Q: The target is a DNA binding HTH domain-containing protein from Alphaproteobacteria.

Target sequence: MDTSIPMNGGEGTLPMLNAAGEVTTLNAMEADMIRLAISKYNDQMTEVARCLGIGRSTLYRKVAEFGIESGR

Starting nanobody, numbered sequentially: QVQLVESGGGSVQAGGSLRLSCAASGSTSGIASLGWYRQAPGKQRELVAAIFDDGSTVYADFVKGRFTISRDNAKNTVYLQMNSLKPEDTAVYYCKAIVIAPDPGGRWYSYWGQGTQVTVSS

Structure prediction before any mutation:
């Protein structure tokens, strides 16, 4: 990644560093990406799965694994 | 909306077994996943096991073959068979449902039960 990627946790973006200033783990990044997609697509799991490039059953497995809650 | 009722918790000595049940009621069509999570004092709630509408399952690494999740579709009930229990398994165990609404976009909701206490003494 180059420095052009936003480092701040704004709407539509994800931070590359955790609160301690260290690079985010791959698992943490995956969980945050799924949370971002769910928020961006208003809990519409068909579109979330499509945009993440995974099947719906895979999405539900990841949601369960990461303990992700429905938005709103 | 869906209501979840856990049962089967209790106290047991290390090495013992318990079987948790979670009965789902209400608008149960569209349940995509039923699963168990646990929370020990001072810890974050963590996945234990889940079963999905296609029959596939997922288990946390700490389970290591000791627990088995199963589902009785006729009763909308999920079970967690817990064997070889250890003191570190002491926690409140929560049932969680993931529900997909019938709309074309597949809007989803999550629901939690009230929890059932499991205590494993050494």
């Amino acid at each position: 990644m180059d420095t052009s990627i936003p480092m701040n946790g704004g709407e539509g973006t994800l931070p590359m560093l955790n609160a301690a200033g260290e690079v985010t783990t791959l698992n943490a990044m995956e969980a945050d990406m799924i949370r971002l997609a769910i928020s961006k697509y208003n809990d519409q799991m068909t579109e979330v799965a499509r945009c993440l490039g995974i099947g719906r059953s895979t999405l539900y497995r990841k949601v369960a694994e990461f303990g992700i809650e429905s938005g709103r | 909306q869906v209501q979840l009722v856990e049962s089967g918790g209790g106290s047991v000595q290390a090495g013992g077994s318990l079987r948790l049940s979670c009965a789902a009621s209400g608008s149960t069509s569209g349940i995509a996943s039923l699963g168990w999570y646990r929370q020990a004092p001072g810890k974050q709630r963590e996945l234990v096991a889940a079963i999905f509408d296609d029959g596939s399952t997922v288990y946390a690494d700490f389970v290591k073959g000791r627990f088995t999740i199963s589902r009785d579709n006729a009763k909308n009930t999920v079970y967690l068979q817990m064997n070889s229990l250890k003191p570190e398994d002491t926690a409140v165990y929560y049932c969680k449902a993931i529900v997909i609404a019938p709309d074309p976009g597949g809007r989803w909701y999550s629901y939690w039960g009230q929890g059932t206490q499991v205590t494993v003494s050494s």

A: All structures and binding changes here are computed predictions, not laboratory measurements.

Q: In the binder, CDR2's D54 has no stable contact, and CDR3's I98 grazes target Y60 and V63. Is D54Q+I98R predicted weaker or stronger?

A: Much weaker, with no reliable pose. Arginine may bury a charge against that nonpolar patch, though the mutations cannot be separated.

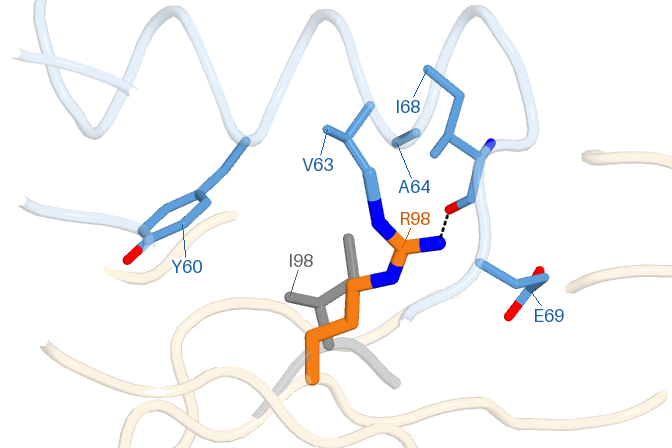
I98R near target Y60, V63 and A64, with the old side chain gray, the new orange and the target's residues blue. Only one of the repeated predictions is pictured each time, with dashes for its possible hydrogen bonds; a bond that most other predictions lack is treated as absent in the text.

Q: CDR3's P104 brushes target T46, while G105 hydrogen-bonds through its backbone to target M45 and T46. Is P104A+G105P tolerated?

A: No, predicted affinity drops and the pose becomes uncertain. Proline lacks glycine's flexibility and backbone NH, which may disrupt this turn.

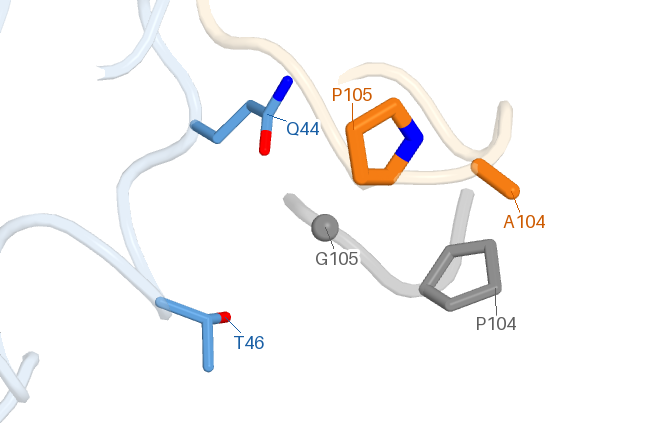
P104A+G105P beside target Q44 and T46.

Q: CDR2's T57 skims target R61, and CDR3's G106 bonds backbone to backbone with target M45. Claim: T57H+G106L binds about as well as the start. True or false?

A: False; it is predicted to bind worse, without a clear pose. Leucine may crowd a close backbone approach.

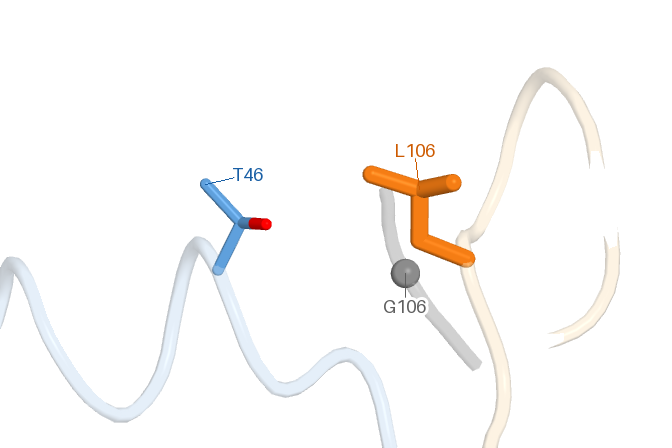
G106L beside target T46.

Q: CDR2's F52 rests on target Y60, R61 and A64; CDR3's S110 hydrogen-bonds to target E69 and S70. What does F52Y+S110D do to binding?

A: Predicted strength falls sharply, and no dependable pose emerges. Aspartate could repel target E69, or tyrosine's hydroxyl may not fit.

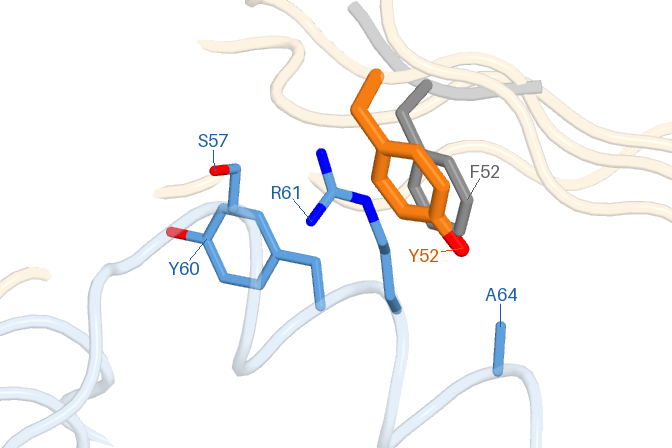
F52Y among target Y60, R61 and A64.

Q: CDR1's A32 and CDR3's I100 both lie against target Y60. Could A32E+I100P boost affinity?

A: Yes, a boost is predicted, making this the working design. Both new residues keep that contact, and binder I98 and W108 join them, although G105 loses its hydrogen bonds. Proline may shape the loop around the tyrosine, but neither mutation is tested alone.

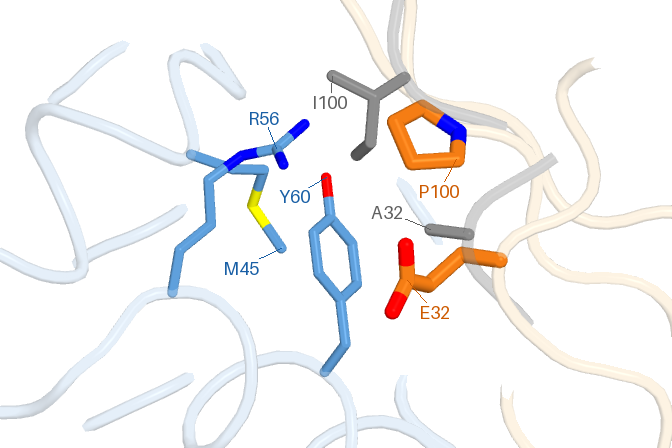
A32E+I100P near target R56 and Y60.

Q: CDR2's S56 hydrogen-bonds to target R61, and binder P100 sits on target Y60. Would S56R+P100F be an upgrade?

A: No, a large predicted downgrade, with no trustworthy pose. The arginines may repel each other, and phenylalanine may undo the loop's shape.

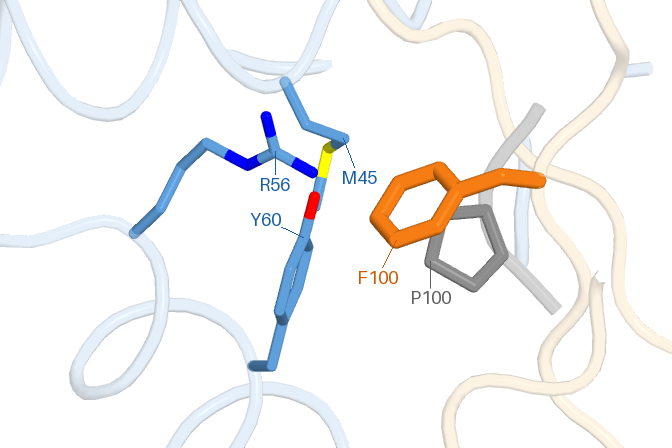
P100F near target M45, R56 and Y60.

Q: CDR2's V58 only grazes target R61. Weaker or stronger with V58L?

A: Stronger in the prediction, so it is carried forward. Leucine lies against target E65, probably because its extra carbon reaches the glutamate's nonpolar stem.

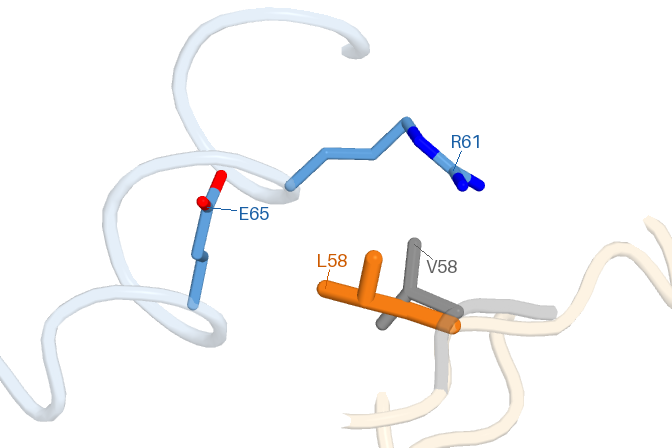
V58L beside target R61 and E65.

Q: CDR3's Y109 lightly touches target S70 and R72. Is Y109D tolerated?

A: Yes, with predicted affinity about unchanged, so the working design stays. Aspartate merely brushes target S70, suggesting the ring contributes little.

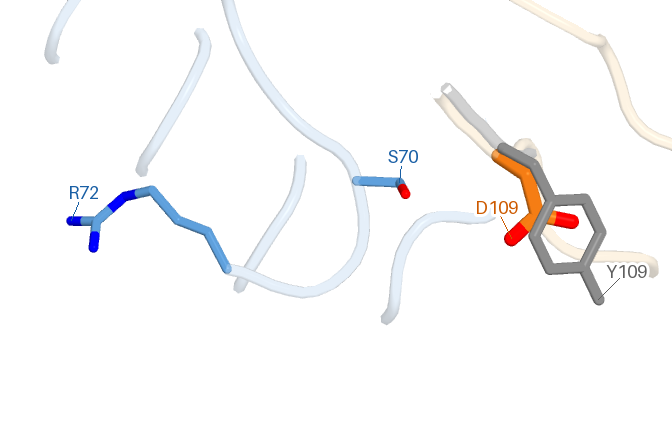
Y109D near target S70 and R72.

Q: CDR3's K96 hydrogen-bonds to target I68's backbone, and S110 now just skims target E69 and S70. Claim: K96T+S110K and the working design bind about equally.

A: False; the variant's predicted binding is worse. Binder K110 forms a salt bridge with target E69 and A101 bonds to target R56, but T96 makes no lasting contact. The gains may not repay losing lysine's reach to the backbone.

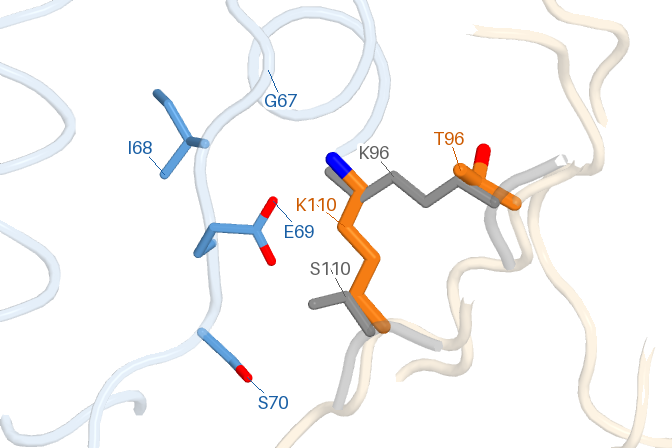
K96T+S110K beside target I68, E69 and S70.

Q: CDR3's A101 has no stable contact, and Y109 still brushes target S70 and R72. What is the impact of A101L+Y109D?

A: Predicted strength increases, and this becomes the working design. Both residues contact target R72, the aspartate through a salt bridge. Binder G105 regains its backbone pairing, and S110 bonds to target S70. Since Y109D alone changes little, leucine may help position the arginine for it.

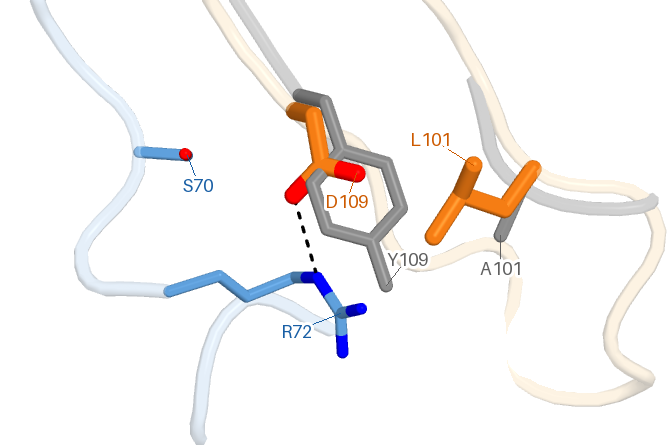
A101L+Y109D near target S70 and R72.

Q: Binder L58 leans on target E65. CDR3's R107 lies against target D43 and Q44, near the like-charged target R72. Could L58A+R107E boost binding?

A: No, the prediction is a reduction. Binder E107 forms a salt bridge with target R72 but leaves target D43, while A58 loses touch. Lost packing may outweigh the new charge pair.

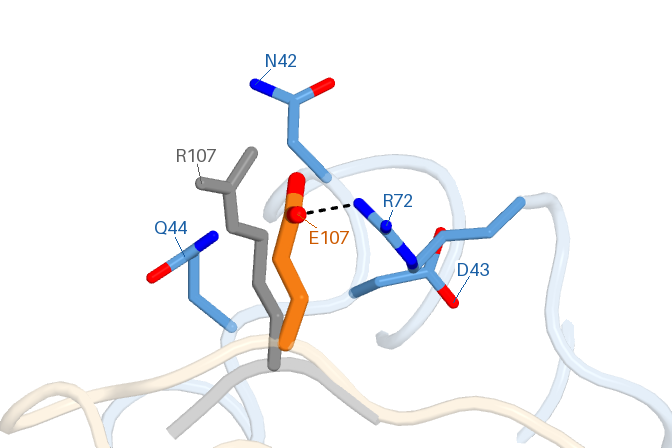
R107E among target D43, Q44 and R72.

Q: CDR2's A50 grazes target A64, and binder S110 bonds to target S70's backbone. Suppose someone swaps in A50L+S110K. An upgrade?

A: No, a steep predicted downgrade, with no credible pose. The earlier design with K110 still docks, so crowding by leucine is a suspect, though unproven.

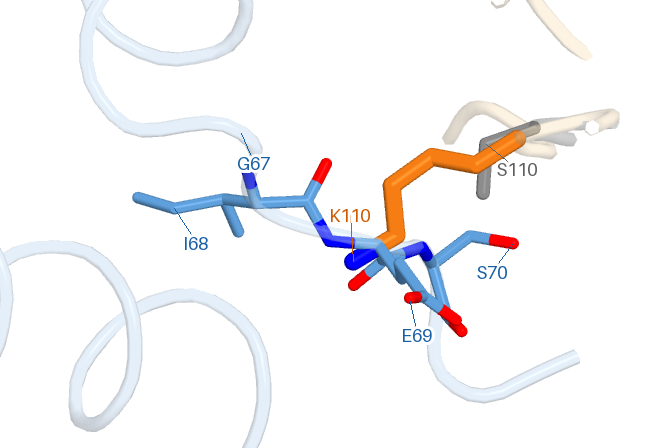
S110K, laid onto the earlier design's pose, near target E69 and S70.

Q: CDR3's W108 hydrogen-bonds to target D43 and nestles among target D43, M45, Y60, V63, E69 and S70. Weaker or stronger with W108H?

A: Far weaker, as modelled. Histidine keeps only target D43, M45 and S70, and binder Y37, I98 and P100 also lose contacts. The smaller, more polar ring probably underfills a pocket that anchors the loop.

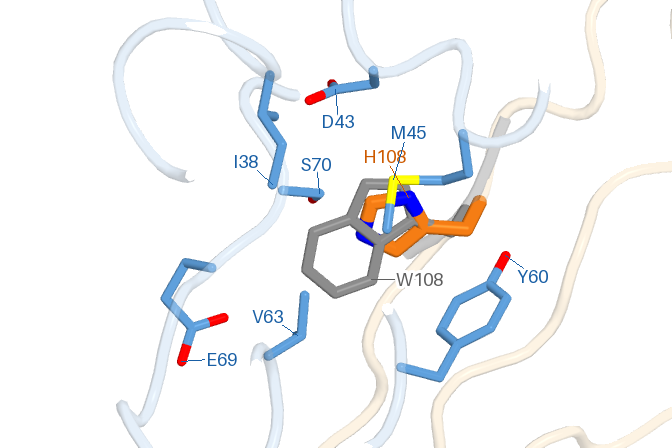
W108H among target D43, M45, Y60 and V63.

Q: Binder S110 still has its bond to target S70's backbone. Is S110A tolerated?

A: Yes, predicted affinity holds, and the working design stays. Alanine just brushes target E69; binder L101 leaves target R72, and W108 loses its bond to target D43. These links appear individually dispensable.

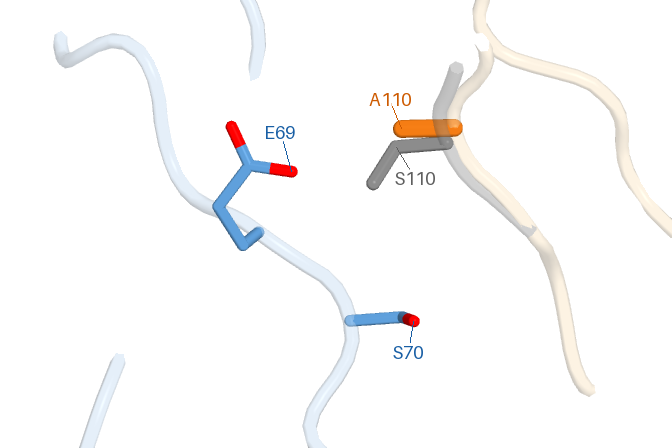
S110A beside target E69 and S70.

Q: Binder K96 and S110 bond to the backbones of target I68 and S70, respectively. Claim: K96I+S110Y binds about like the working design.

A: False; worse binding is predicted. Binder I96 makes no stable contact. Y110 rests on target E69 and S70, and binder R45 pairs with that glutamate, but framework W112 loses it. The missing lysine or tyrosine's bulk could be responsible.

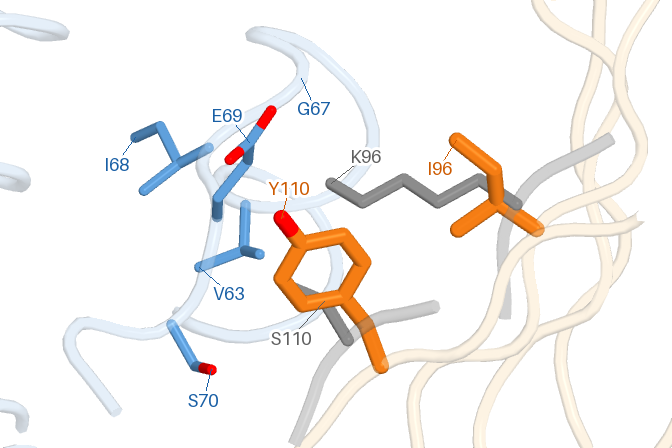
K96I+S110Y near target I68, E69 and S70.

Q: With binder K96 bonded to target I68 and P100 on target Y60, what does K96Y+P100F do?

A: Predicted strength decreases greatly. Binder Y96 only skims target A64, F100 lies on target R56, and W108 loses target Y60. Disrupted packing around that tyrosine may compound the lost hydrogen bond.

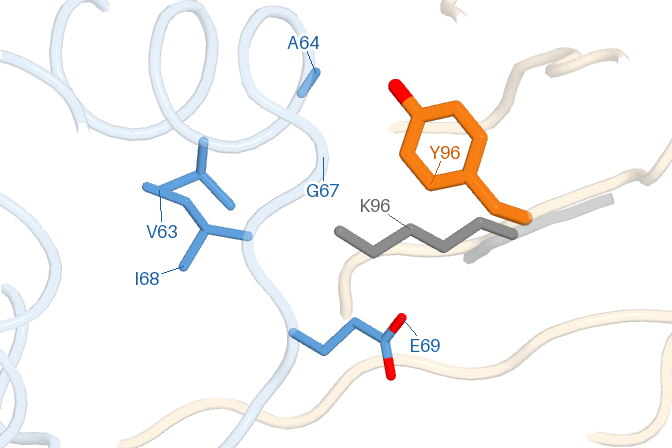
K96Y near target A64, G67 and I68.

Q: CDR1's G30 makes no lasting contact. Could G30N boost affinity?

A: No, predicted binding stays level, and glycine is kept. Asparagine makes no stable contact either, presumably being too far away.

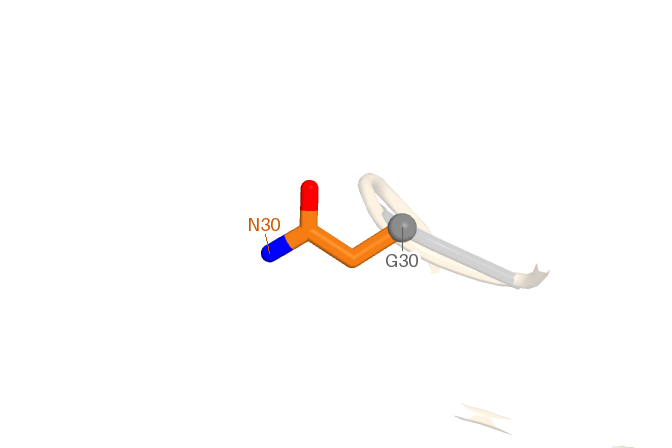
G30N, with no target residue close enough to draw.

Q: Binder R107 still lies against target D43 and Q44, close to target R72. Would R107Y be an upgrade?

A: Yes, a predicted upgrade, and it is kept. Tyrosine contacts all three, and binder W108 gains backbone bonds to target S70 and R72, although L101 leaves that arginine. The neutral ring probably removes repulsion while preserving packing.

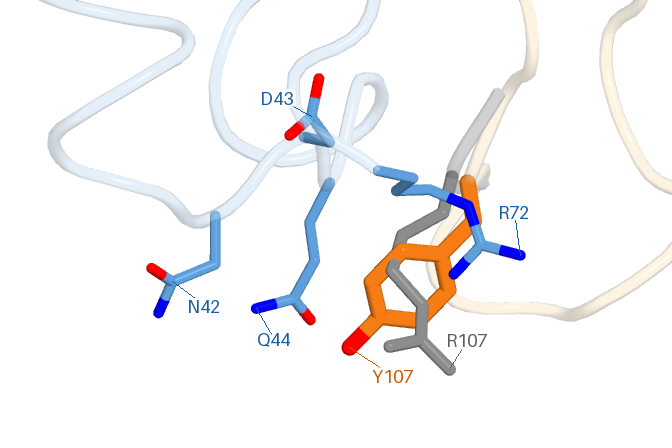
R107Y among target D43, Q44 and R72.

Q: Which design is best overall?

A: This last one, A32E+V58L+I100P+A101L+R107Y+Y109D, is predicted to bind far better than the start, with a confident pose.

Final sequence: QVQLVESGGGSVQAGGSLRLSCAASGSTSGIESLGWYRQAPGKQRELVAAIFDDGSTLYADFVKGRFTISRDNAKNTVYLQMNSLKPEDTAVYYCKAIVPLPDPGGYWDSYWGQGTQVTVSS

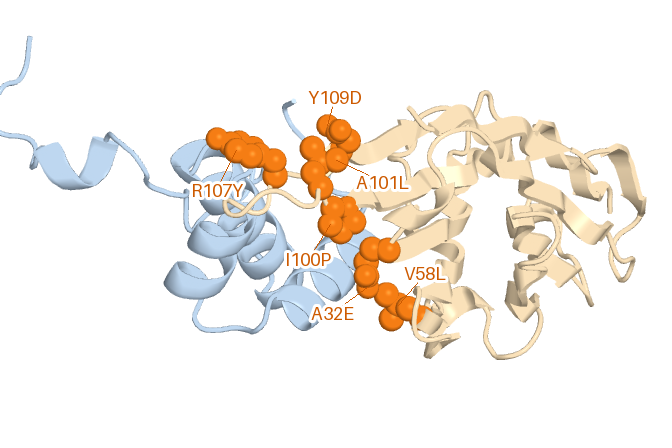
The final complex, target pale blue and binder pale orange, with changed side chains as orange spheres.

Q: What does this target want from a binder?

A: The predictions favor a large aromatic, binder W108, between target D43, M45, Y60 and V63, with binder E32, I98 and P100 around target Y60. Single mutations also support leucine at binder 58, against target E65, and tyrosine at binder 107. Binder D109 pairs with target R72, but a gain appears only alongside L101.

Evidence from paired mutations favors keeping binder K96's reach to target I68's backbone, F52 and S56 at target R61, and the glycines at 105 and 106. The predictions argue against shrinking W108 and, less certainly, against charge at binder 98, bulk at 50 or 100, and trading packing or backbone bonds for a salt bridge.